# Tuning a nanobody against the growth inhibitor PemK

The target is the growth inhibitor PemK from Streptosporangiales, and the sequence used here may represent one domain of the protein. The binding site lies mostly on its β-strands and mixes nonpolar valines with polar and charged side chains. Everything said here about structures, contacts and binding outcomes comes from computational prediction, with nothing measured.

Target sequence: MSDHRFGEVWTVQLGDRQEDRLIVSGDFYHTLYGDNVLTAHVAPADMARSLTAFVVDVGDGQAAMVDRISTVAVTRLKSKVGNLPEAQLSDVRSMIGTIFGLTG

Starting nanobody: EVQLVESGGGLVQPGGSLRLSCTTSTSISSLRAMGWYRQAPGKQRELVASIFRLGGTDYADSMKGRFTISRDNARNTVFLEMNNLTTEDTAVYYCNASKLSSSGSTEHYWGQGTQVTVSS

Residues are numbered sequentially along each chain, without an antibody numbering scheme. In the starting model, the nanobody's CDR2 loop lies against target residues Lys80 to Asn83, and its Arg53 forms a salt bridge with target Asp20. CDR1 meets target Ser79 through Arg32, while Leu100 of CDR3 rests against target Thr11, Gln18, Lys78 and Ser79.

Each variant is made from, and compared with, the best design so far, called the working design.

## 1. p.Leu54Tyr

The CDR2 mutation p.Leu54Tyr is predicted to boost binding greatly. Leucine touches target Val9, Val58 and Val81. Tyrosine gives up Val58 but keeps the other valines and the main-chain hydrogen bond to Val81. It also reaches target Gly59, Asp60 and Gln62 and hydrogen-bonds to Asp20.

A ring tipped with a hydroxyl plausibly suits this nonpolar patch with its polar rim, though changes elsewhere may contribute. Binder Arg53 gains a salt bridge to target Asp60, binder Asp58 gains a hydrogen bond to target Asn83, and binder Arg32 trades its hydrogen bonds with target Ser79 and Lys80 for contact with Val81. This variant becomes the working design.

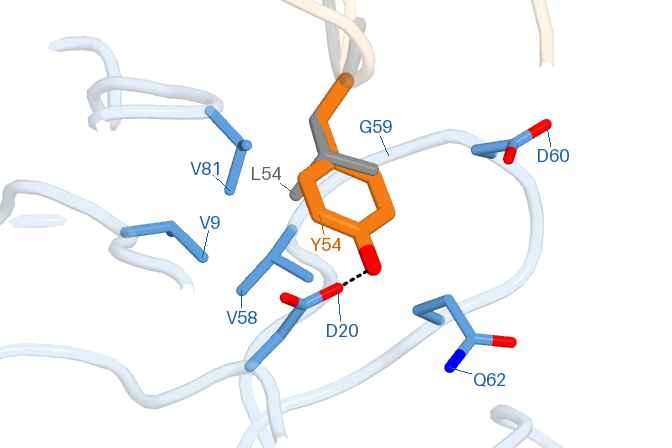
The p.Leu54Tyr mutation, with the old side chain in gray, the new one in orange and target residues including Val9, Asp20 and Val81 in blue. Each close-up shows one of several predicted models, with close polar atoms joined by dashes; the text goes by what most predictions agree on, which may be fewer bonds.

## 2. p.Tyr54Leu and p.Ser98Phe

With p.Tyr54Leu in CDR2 and p.Ser98Phe in CDR3, the nanobody is predicted to bind far worse. No reliable complex emerges, so the new contacts are unknown. Leucine cannot make tyrosine's side-chain hydrogen bond to target Asp20, and phenylalanine adds bulk where serine has no consistent target contact. Either could contribute, and neither is kept.

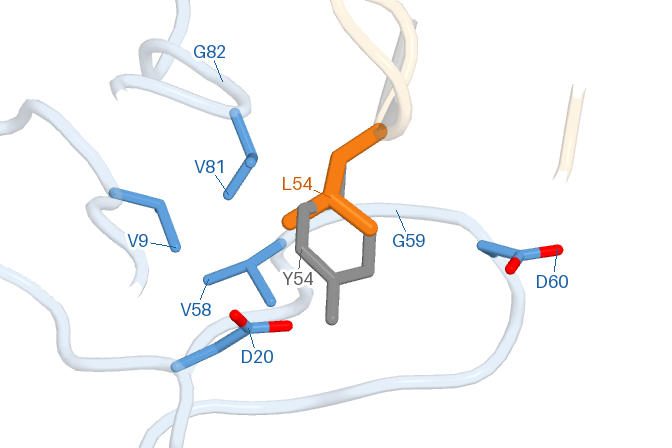
The p.Tyr54Leu mutation near target Val9, Asp20, Val58 and Val81.

## 3. p.Ile28Leu and p.Tyr54Leu

Pairing p.Ile28Leu in CDR1 with p.Tyr54Leu is predicted to diminish binding sharply. Binder Ile28 makes no lasting contact with the target, and the variant's placement is uncertain. The loss of tyrosine, shared with variant 2, is a likely cause, although an effect of Leu28 cannot be excluded. The working design is unchanged.

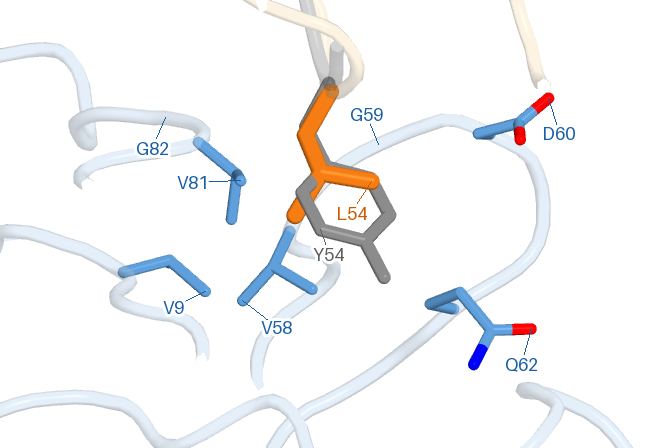
The p.Tyr54Leu mutation among target Val9, Val58, Gln62 and Val81.

## 4. p.Gly104Ser

A variant carrying p.Gly104Ser in CDR3 is predicted to bind much worse. The glycine backbone hydrogen-bonds to target Gln13, whereas serine only rests against it. Binder Ser102 also loses its backbone bond to Gln13, and a new bond from binder Thr106 to the backbone of target Lys78 apparently does not compensate. Glycine may allow a loop shape that a side chain disfavors, and it stays.

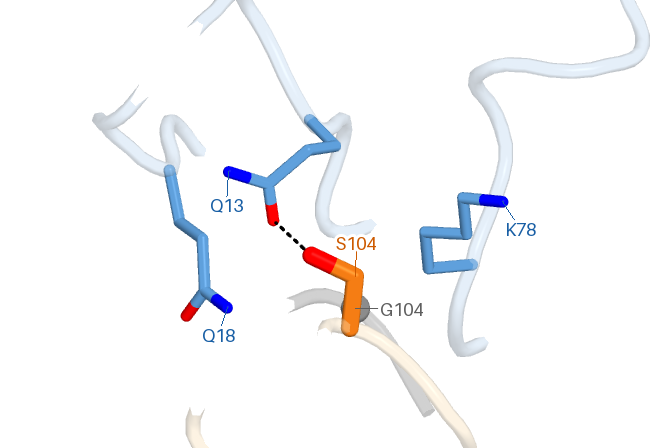
The p.Gly104Ser mutation beside target Gln13, Gln18 and Lys78.

## 5. p.Asp58Leu

In CDR2, p.Asp58Leu is predicted to diminish binding greatly. Binder Asp58 forms a salt bridge with target Lys80 and a hydrogen bond with target Asn83. The variant cannot be placed reliably, but a nonpolar side chain can supply neither interaction, which probably explains the loss. Aspartate is retained.

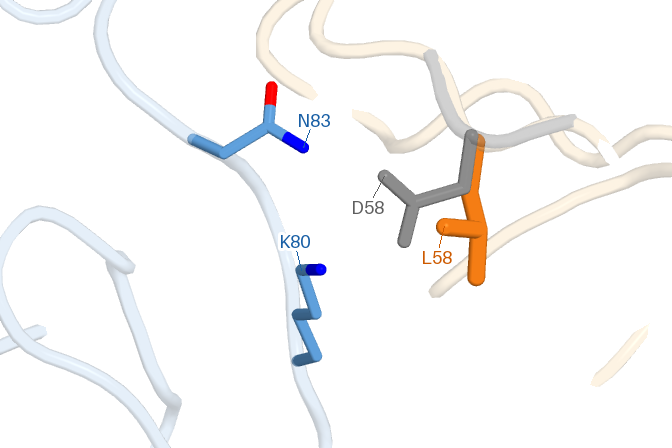
The p.Asp58Leu variant laid onto the earlier design's pose, with target Lys80 and Asn83.

## 6. p.Tyr54Met

The p.Tyr54Met variant is predicted to bind far worse and is set aside. Its bound arrangement is unresolved. Methionine could in principle suit the target's valines, but it lacks tyrosine's rigid ring and a hydroxyl for target Asp20, features that may matter in this working design.

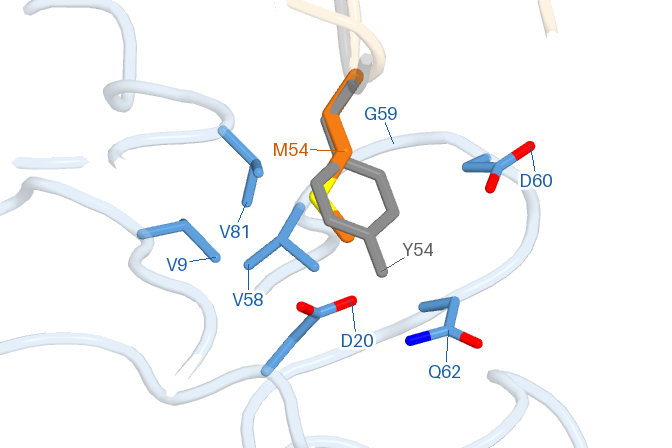
The p.Tyr54Met mutation with target Val9, Asp20, Asp60 and Val81.

## 7. p.Asp58Asn

Introducing p.Asp58Asn is predicted to diminish binding severely, and no dependable model of the complex results. Asparagine keeps aspartate's approximate shape and can still form hydrogen bonds, but it has no charge. Together with variant 5, this suggests that the salt bridge to target Lys80 is what counts. Binder Asp58 remains.

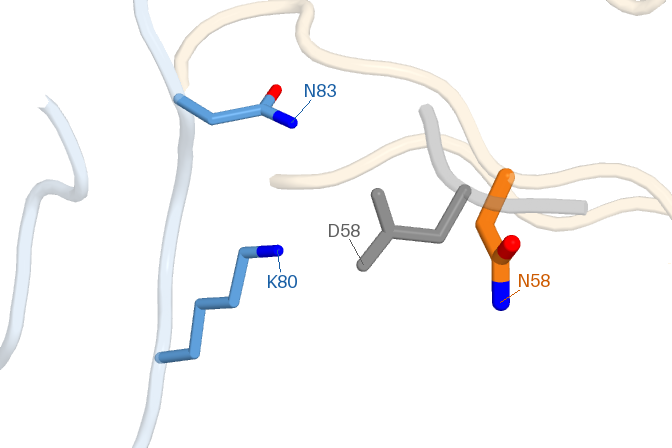
The p.Asp58Asn mutation next to target Lys80 and Asn83.

## 8. p.Arg53Ser and p.Tyr54Phe

With p.Arg53Ser and p.Tyr54Phe together, the design is predicted to bind much worse. Serine cannot reproduce arginine's salt bridges to target Asp20 and Asp60, and phenylalanine lacks the hydroxyl that can bond to Asp20. Both remove partners for the target's acidic residues, but with no trustworthy pose and neither mutation tested alone, their effects cannot be separated. Both are dropped.

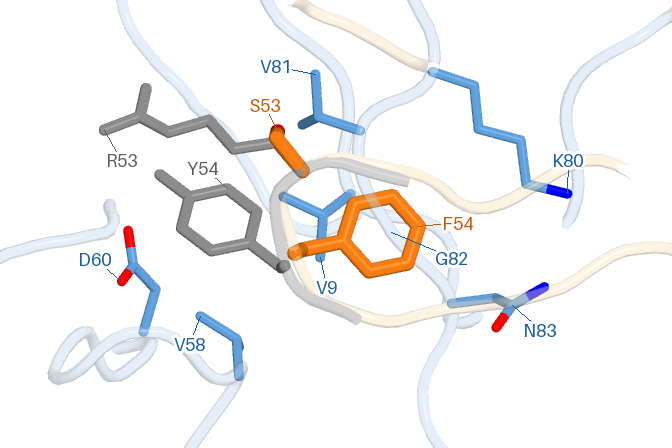
The p.Arg53Ser and p.Tyr54Phe variant laid onto the earlier design's pose, near target Val9, Asp60 and Val81.

## 9. p.Ser101Glu

The CDR3 mutation p.Ser101Glu is predicted to diminish binding. Glutamate preserves serine's backbone hydrogen bond to target Gln18. Binder Ser102 gains a backbone bond to Gln18 too, and binder Thr106 bonds to the main chain of target Lys78. These contacts do not explain the decline, a reminder that extra hydrogen bonds need not improve a design. Serine stays.

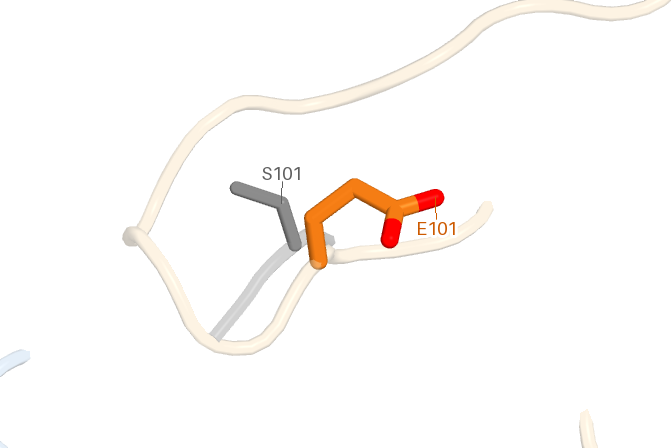
The p.Ser101Glu mutation, with no target residue close enough to draw.

## 10. p.Thr57Gly and p.Ser103His

Combining p.Thr57Gly in CDR2 with p.Ser103His in CDR3 gives a variant that is predicted to bind worse. Binder position 57 keeps its backbone hydrogen bond to target Asn83. Histidine grazes target Gln13 and Gln18, much as serine grazes Gln13. The contacts offer no clear cause, and the pair is not carried forward.

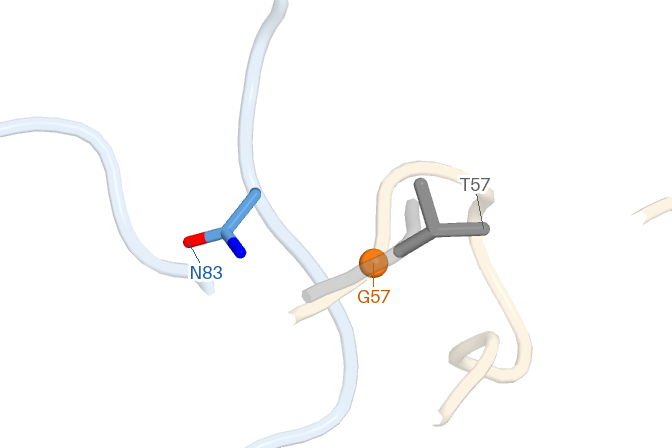
The p.Thr57Gly mutation beside target Asn83.

## 11. p.Tyr54Lys

With p.Tyr54Lys, the nanobody is predicted to bind far worse, and its position on the target is uncertain. Although target Asp20 and Asp60 are nearby, tyrosine also lies against Val9 and Val81, where burying a charge could be costly. The working design keeps tyrosine.

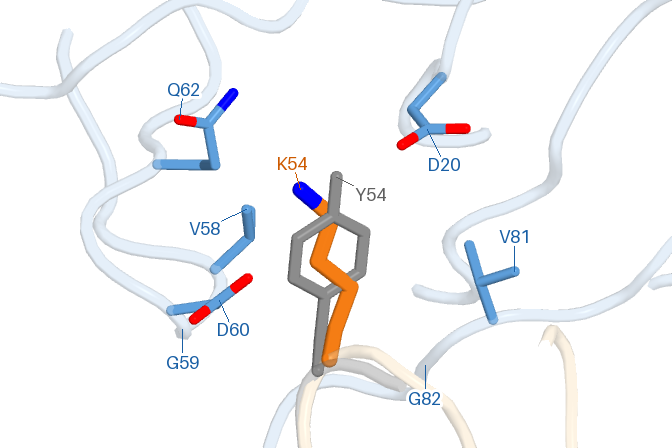
The p.Tyr54Lys variant laid onto the earlier design's pose, with target Asp20, Val58, Asp60 and Val81.

## 12. p.Arg32Gln and p.Phe52Tyr

Together, p.Arg32Gln in CDR1 and p.Phe52Tyr in CDR2 are predicted to boost binding. Glutamine still sits against target Ser79 and Val81 but lacks arginine's hydrogen bond to Gln18. Tyrosine covers target Lys80, Val81 and Gly82 as phenylalanine does, and binder Arg53 loses its salt bridge to target Asp60.

The contacts alone do not account for the gain. Removing a positive charge near target Lys78 and Lys80 might help, but neither mutation can be credited separately. Both enter the working design.

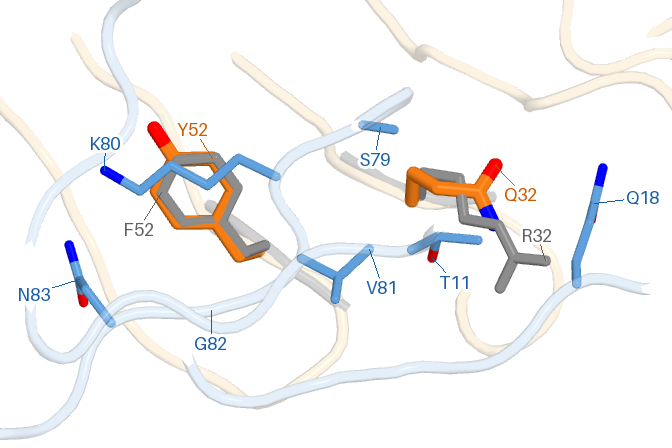
The p.Arg32Gln and p.Phe52Tyr mutations with target Gln18, Ser79, Lys80, Val81 and Gly82.

## 13. p.Tyr54Leu

Made alone, p.Tyr54Leu is predicted to boost binding. Leucine gives up target Asp20, Asp60 and Gln62, keeps Val9, Gly59 and Val81, and regains Val58. Its main-chain bond to Val81 persists. Binder Gln32 and Arg53 now hydrogen-bond to target Thr11, and Arg53 also settles against Val81.

This reverses the preference seen in variant 1. With Gln32 and Tyr52 present, the smaller leucine may let neighboring binder residues seat more favorably. A substitution is therefore worth retesting once its surroundings change. Leu54 is carried forward.

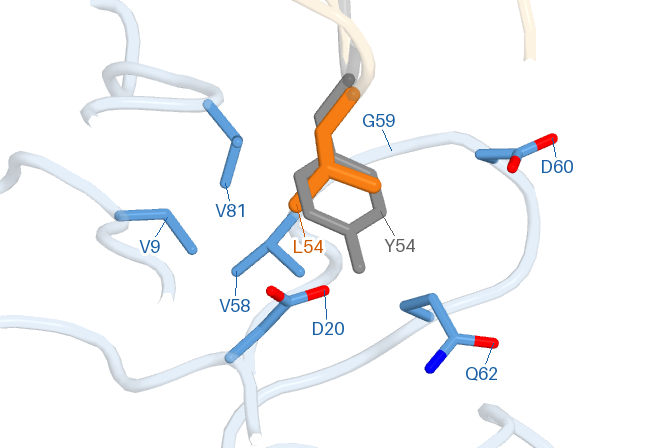
The p.Tyr54Leu mutation amid target Val9, Asp20, Val58, Gly59 and Val81.

## 14. p.Gly55Lys and p.Lys99Ser

The variant with p.Gly55Lys in CDR2 and p.Lys99Ser in CDR3 is predicted to bind better. Glycine only brushes target Val81, Gly82 and Asn83. Lysine forms main-chain hydrogen bonds with target Val58 and Asn83, lies along Val58, Gly59, Leu84 and Gln88, and hydrogen-bonds to Gln88. Binder Gln32 also gains a bond to target Ser79.

Lysine's long hydrocarbon stem and polar tip seem suited to this surface. Binder position 99 has no persistent target contact before or after, yet an indirect contribution remains possible. Both mutations join the working design.

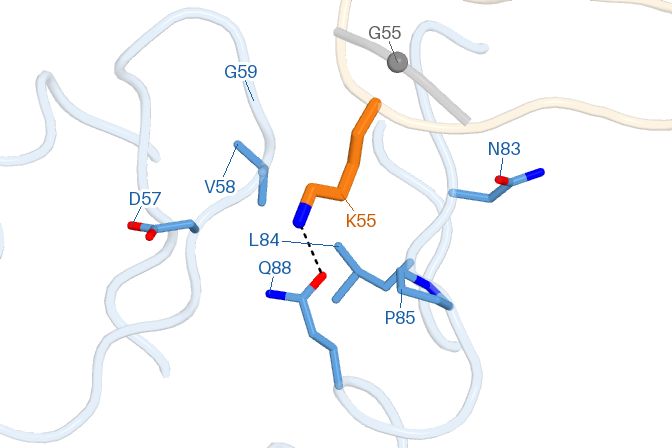
The p.Gly55Lys mutation with target Val58, Gly59, Asn83, Leu84 and Gln88.

## 15. p.Gln32Trp and p.Leu54Ser

Applying p.Gln32Trp and p.Leu54Ser is predicted to diminish binding greatly, leaving no well-defined complex. Bulky tryptophan may disrupt the hydrogen bonds that glutamine makes to target Thr11 and Ser79, while small, polar serine would cover target Val9, Val58 and Val81 poorly. Either could be responsible, and both are discarded.

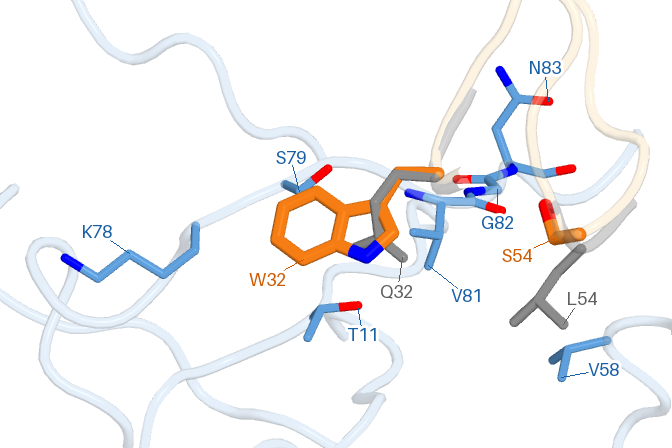
The p.Gln32Trp and p.Leu54Ser variant laid onto the earlier design's pose, near target Thr11, Val58, Ser79 and Val81.

## 16. p.Gln32Glu and p.Gly56Asp

Carrying p.Gln32Glu in CDR1 and p.Gly56Asp in CDR2, the nanobody is predicted to bind much worse. Its pose is too uncertain to interpret. Glutamate lacks glutamine's donor group, which may matter beside target Thr11 and Ser79, and aspartate adds size and charge where glycine just skims target Asn83. Neither effect is isolated, and the working design stands.

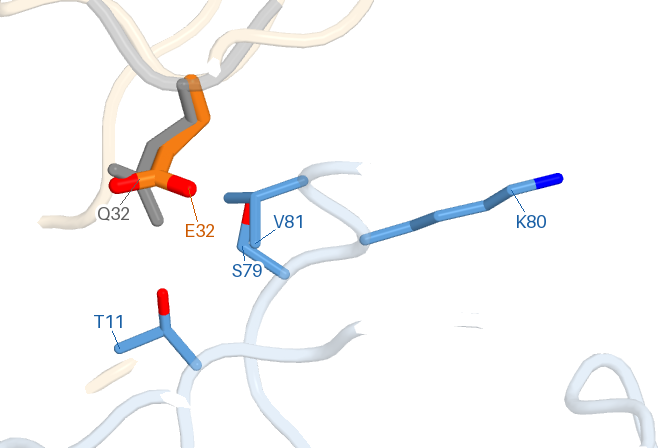
The p.Gln32Glu mutation laid onto the earlier design's pose, with target Thr11, Ser79, Lys80 and Val81.

## 17. p.Arg53Phe

On its own, p.Arg53Phe is predicted to diminish binding steeply. Binder Arg53 forms a salt bridge with target Asp20, hydrogen-bonds to Thr11 and holds Val81 through packing and a main-chain bond. The variant yields no reliable arrangement, plausibly because phenylalanine offers neither charge nor side-chain hydrogen bonding. Arginine is kept.

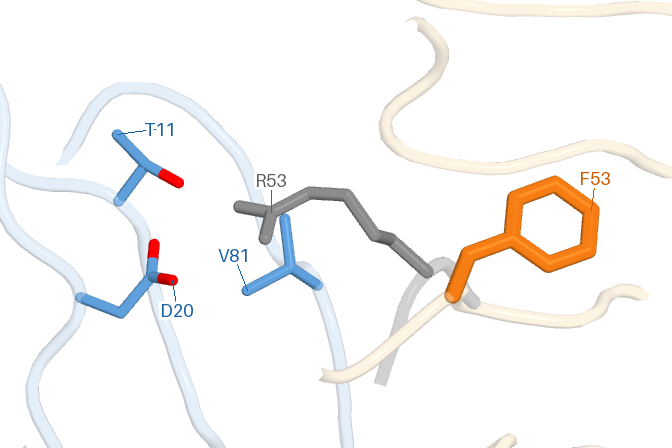
The p.Arg53Phe variant laid onto the earlier design's pose, with target Thr11, Asp20 and Val81.

## 18. p.Ser101Arg and p.Gly104Leu

With p.Ser101Arg and p.Gly104Leu in CDR3, the design is predicted to bind far worse. Position 101 loses its backbone bond to target Gln18, and position 104 exchanges its bond to target Gln13 for glancing contact with Gln13 and Lys78. Binder Gln32, Thr57 and Ser102 also lose their bonds to target Ser79, Asn83 and Gln13, respectively. The larger side chains may reshape the loop and shift the wider interface. Neither is adopted.

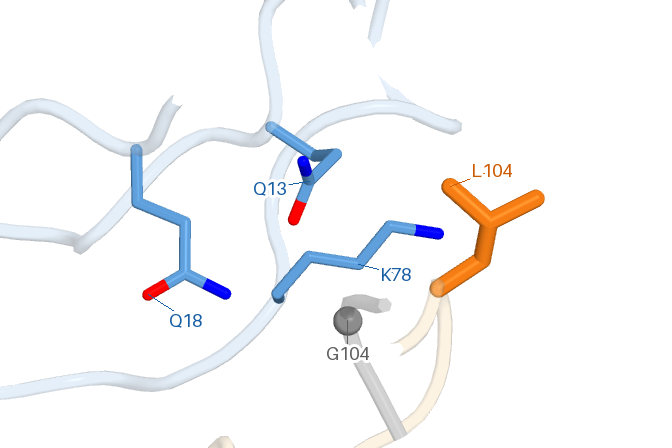
The p.Gly104Leu mutation near target Gln13, Gln18 and Lys78.

## The resulting design and what PemK favors

Variant 14 is the best design overall. It is predicted to bind far better than the starting nanobody, and its interface is modelled with confidence. It carries p.Arg32Gln, p.Phe52Tyr, p.Gly55Lys and p.Lys99Ser, with position 54 back at leucine.

Final nanobody: EVQLVESGGGLVQPGGSLRLSCTTSTSISSLQAMGWYRQAPGKQRELVASIYRLKGTDYADSMKGRFTISRDNARNTVFLEMNNLTTEDTAVYYCNASSLSSSGSTEHYWGQGTQVTVSS

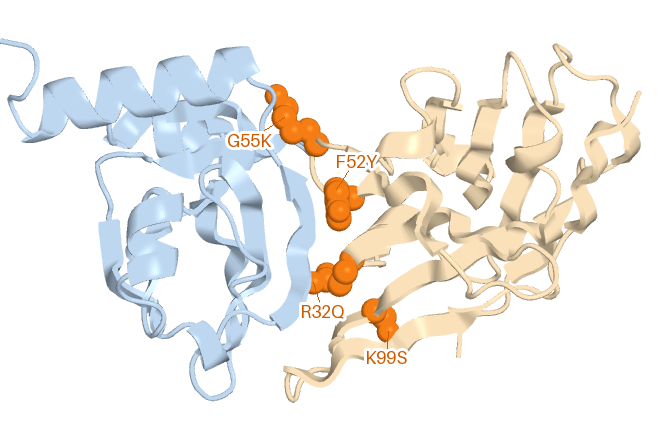
The whole final complex, with the target in pale blue, the binder in pale orange and side chains that differ from the start as orange spheres.

The predictions favor an interface centered on CDR2, whose backbone bonds to target Val58, Val81 and Asn83. The binder's charges should complement the site, with Arg53 facing target Asp20 and Asp58 facing target Lys80. Binder position 52 presents an aromatic ring in every variant, and position 54 covers the target's valines, with leucine preferred alongside Gln32 and Tyr52, and tyrosine alongside Arg32 and Phe52. Neutral, polar Gln32 and long Lys55 extend the contacts to target Thr11 and Gln88, although each is supported only as part of a pair of mutations.

In CDR3, the models favor keeping nonpolar Leu100 against the target and small residues, especially Gly104, where the backbone meets target Gln13 and Gln18. They argue against removing the charge at binder position 53 or 58, placing methionine or lysine at 54, and enlarging the side chains at 101 or 104.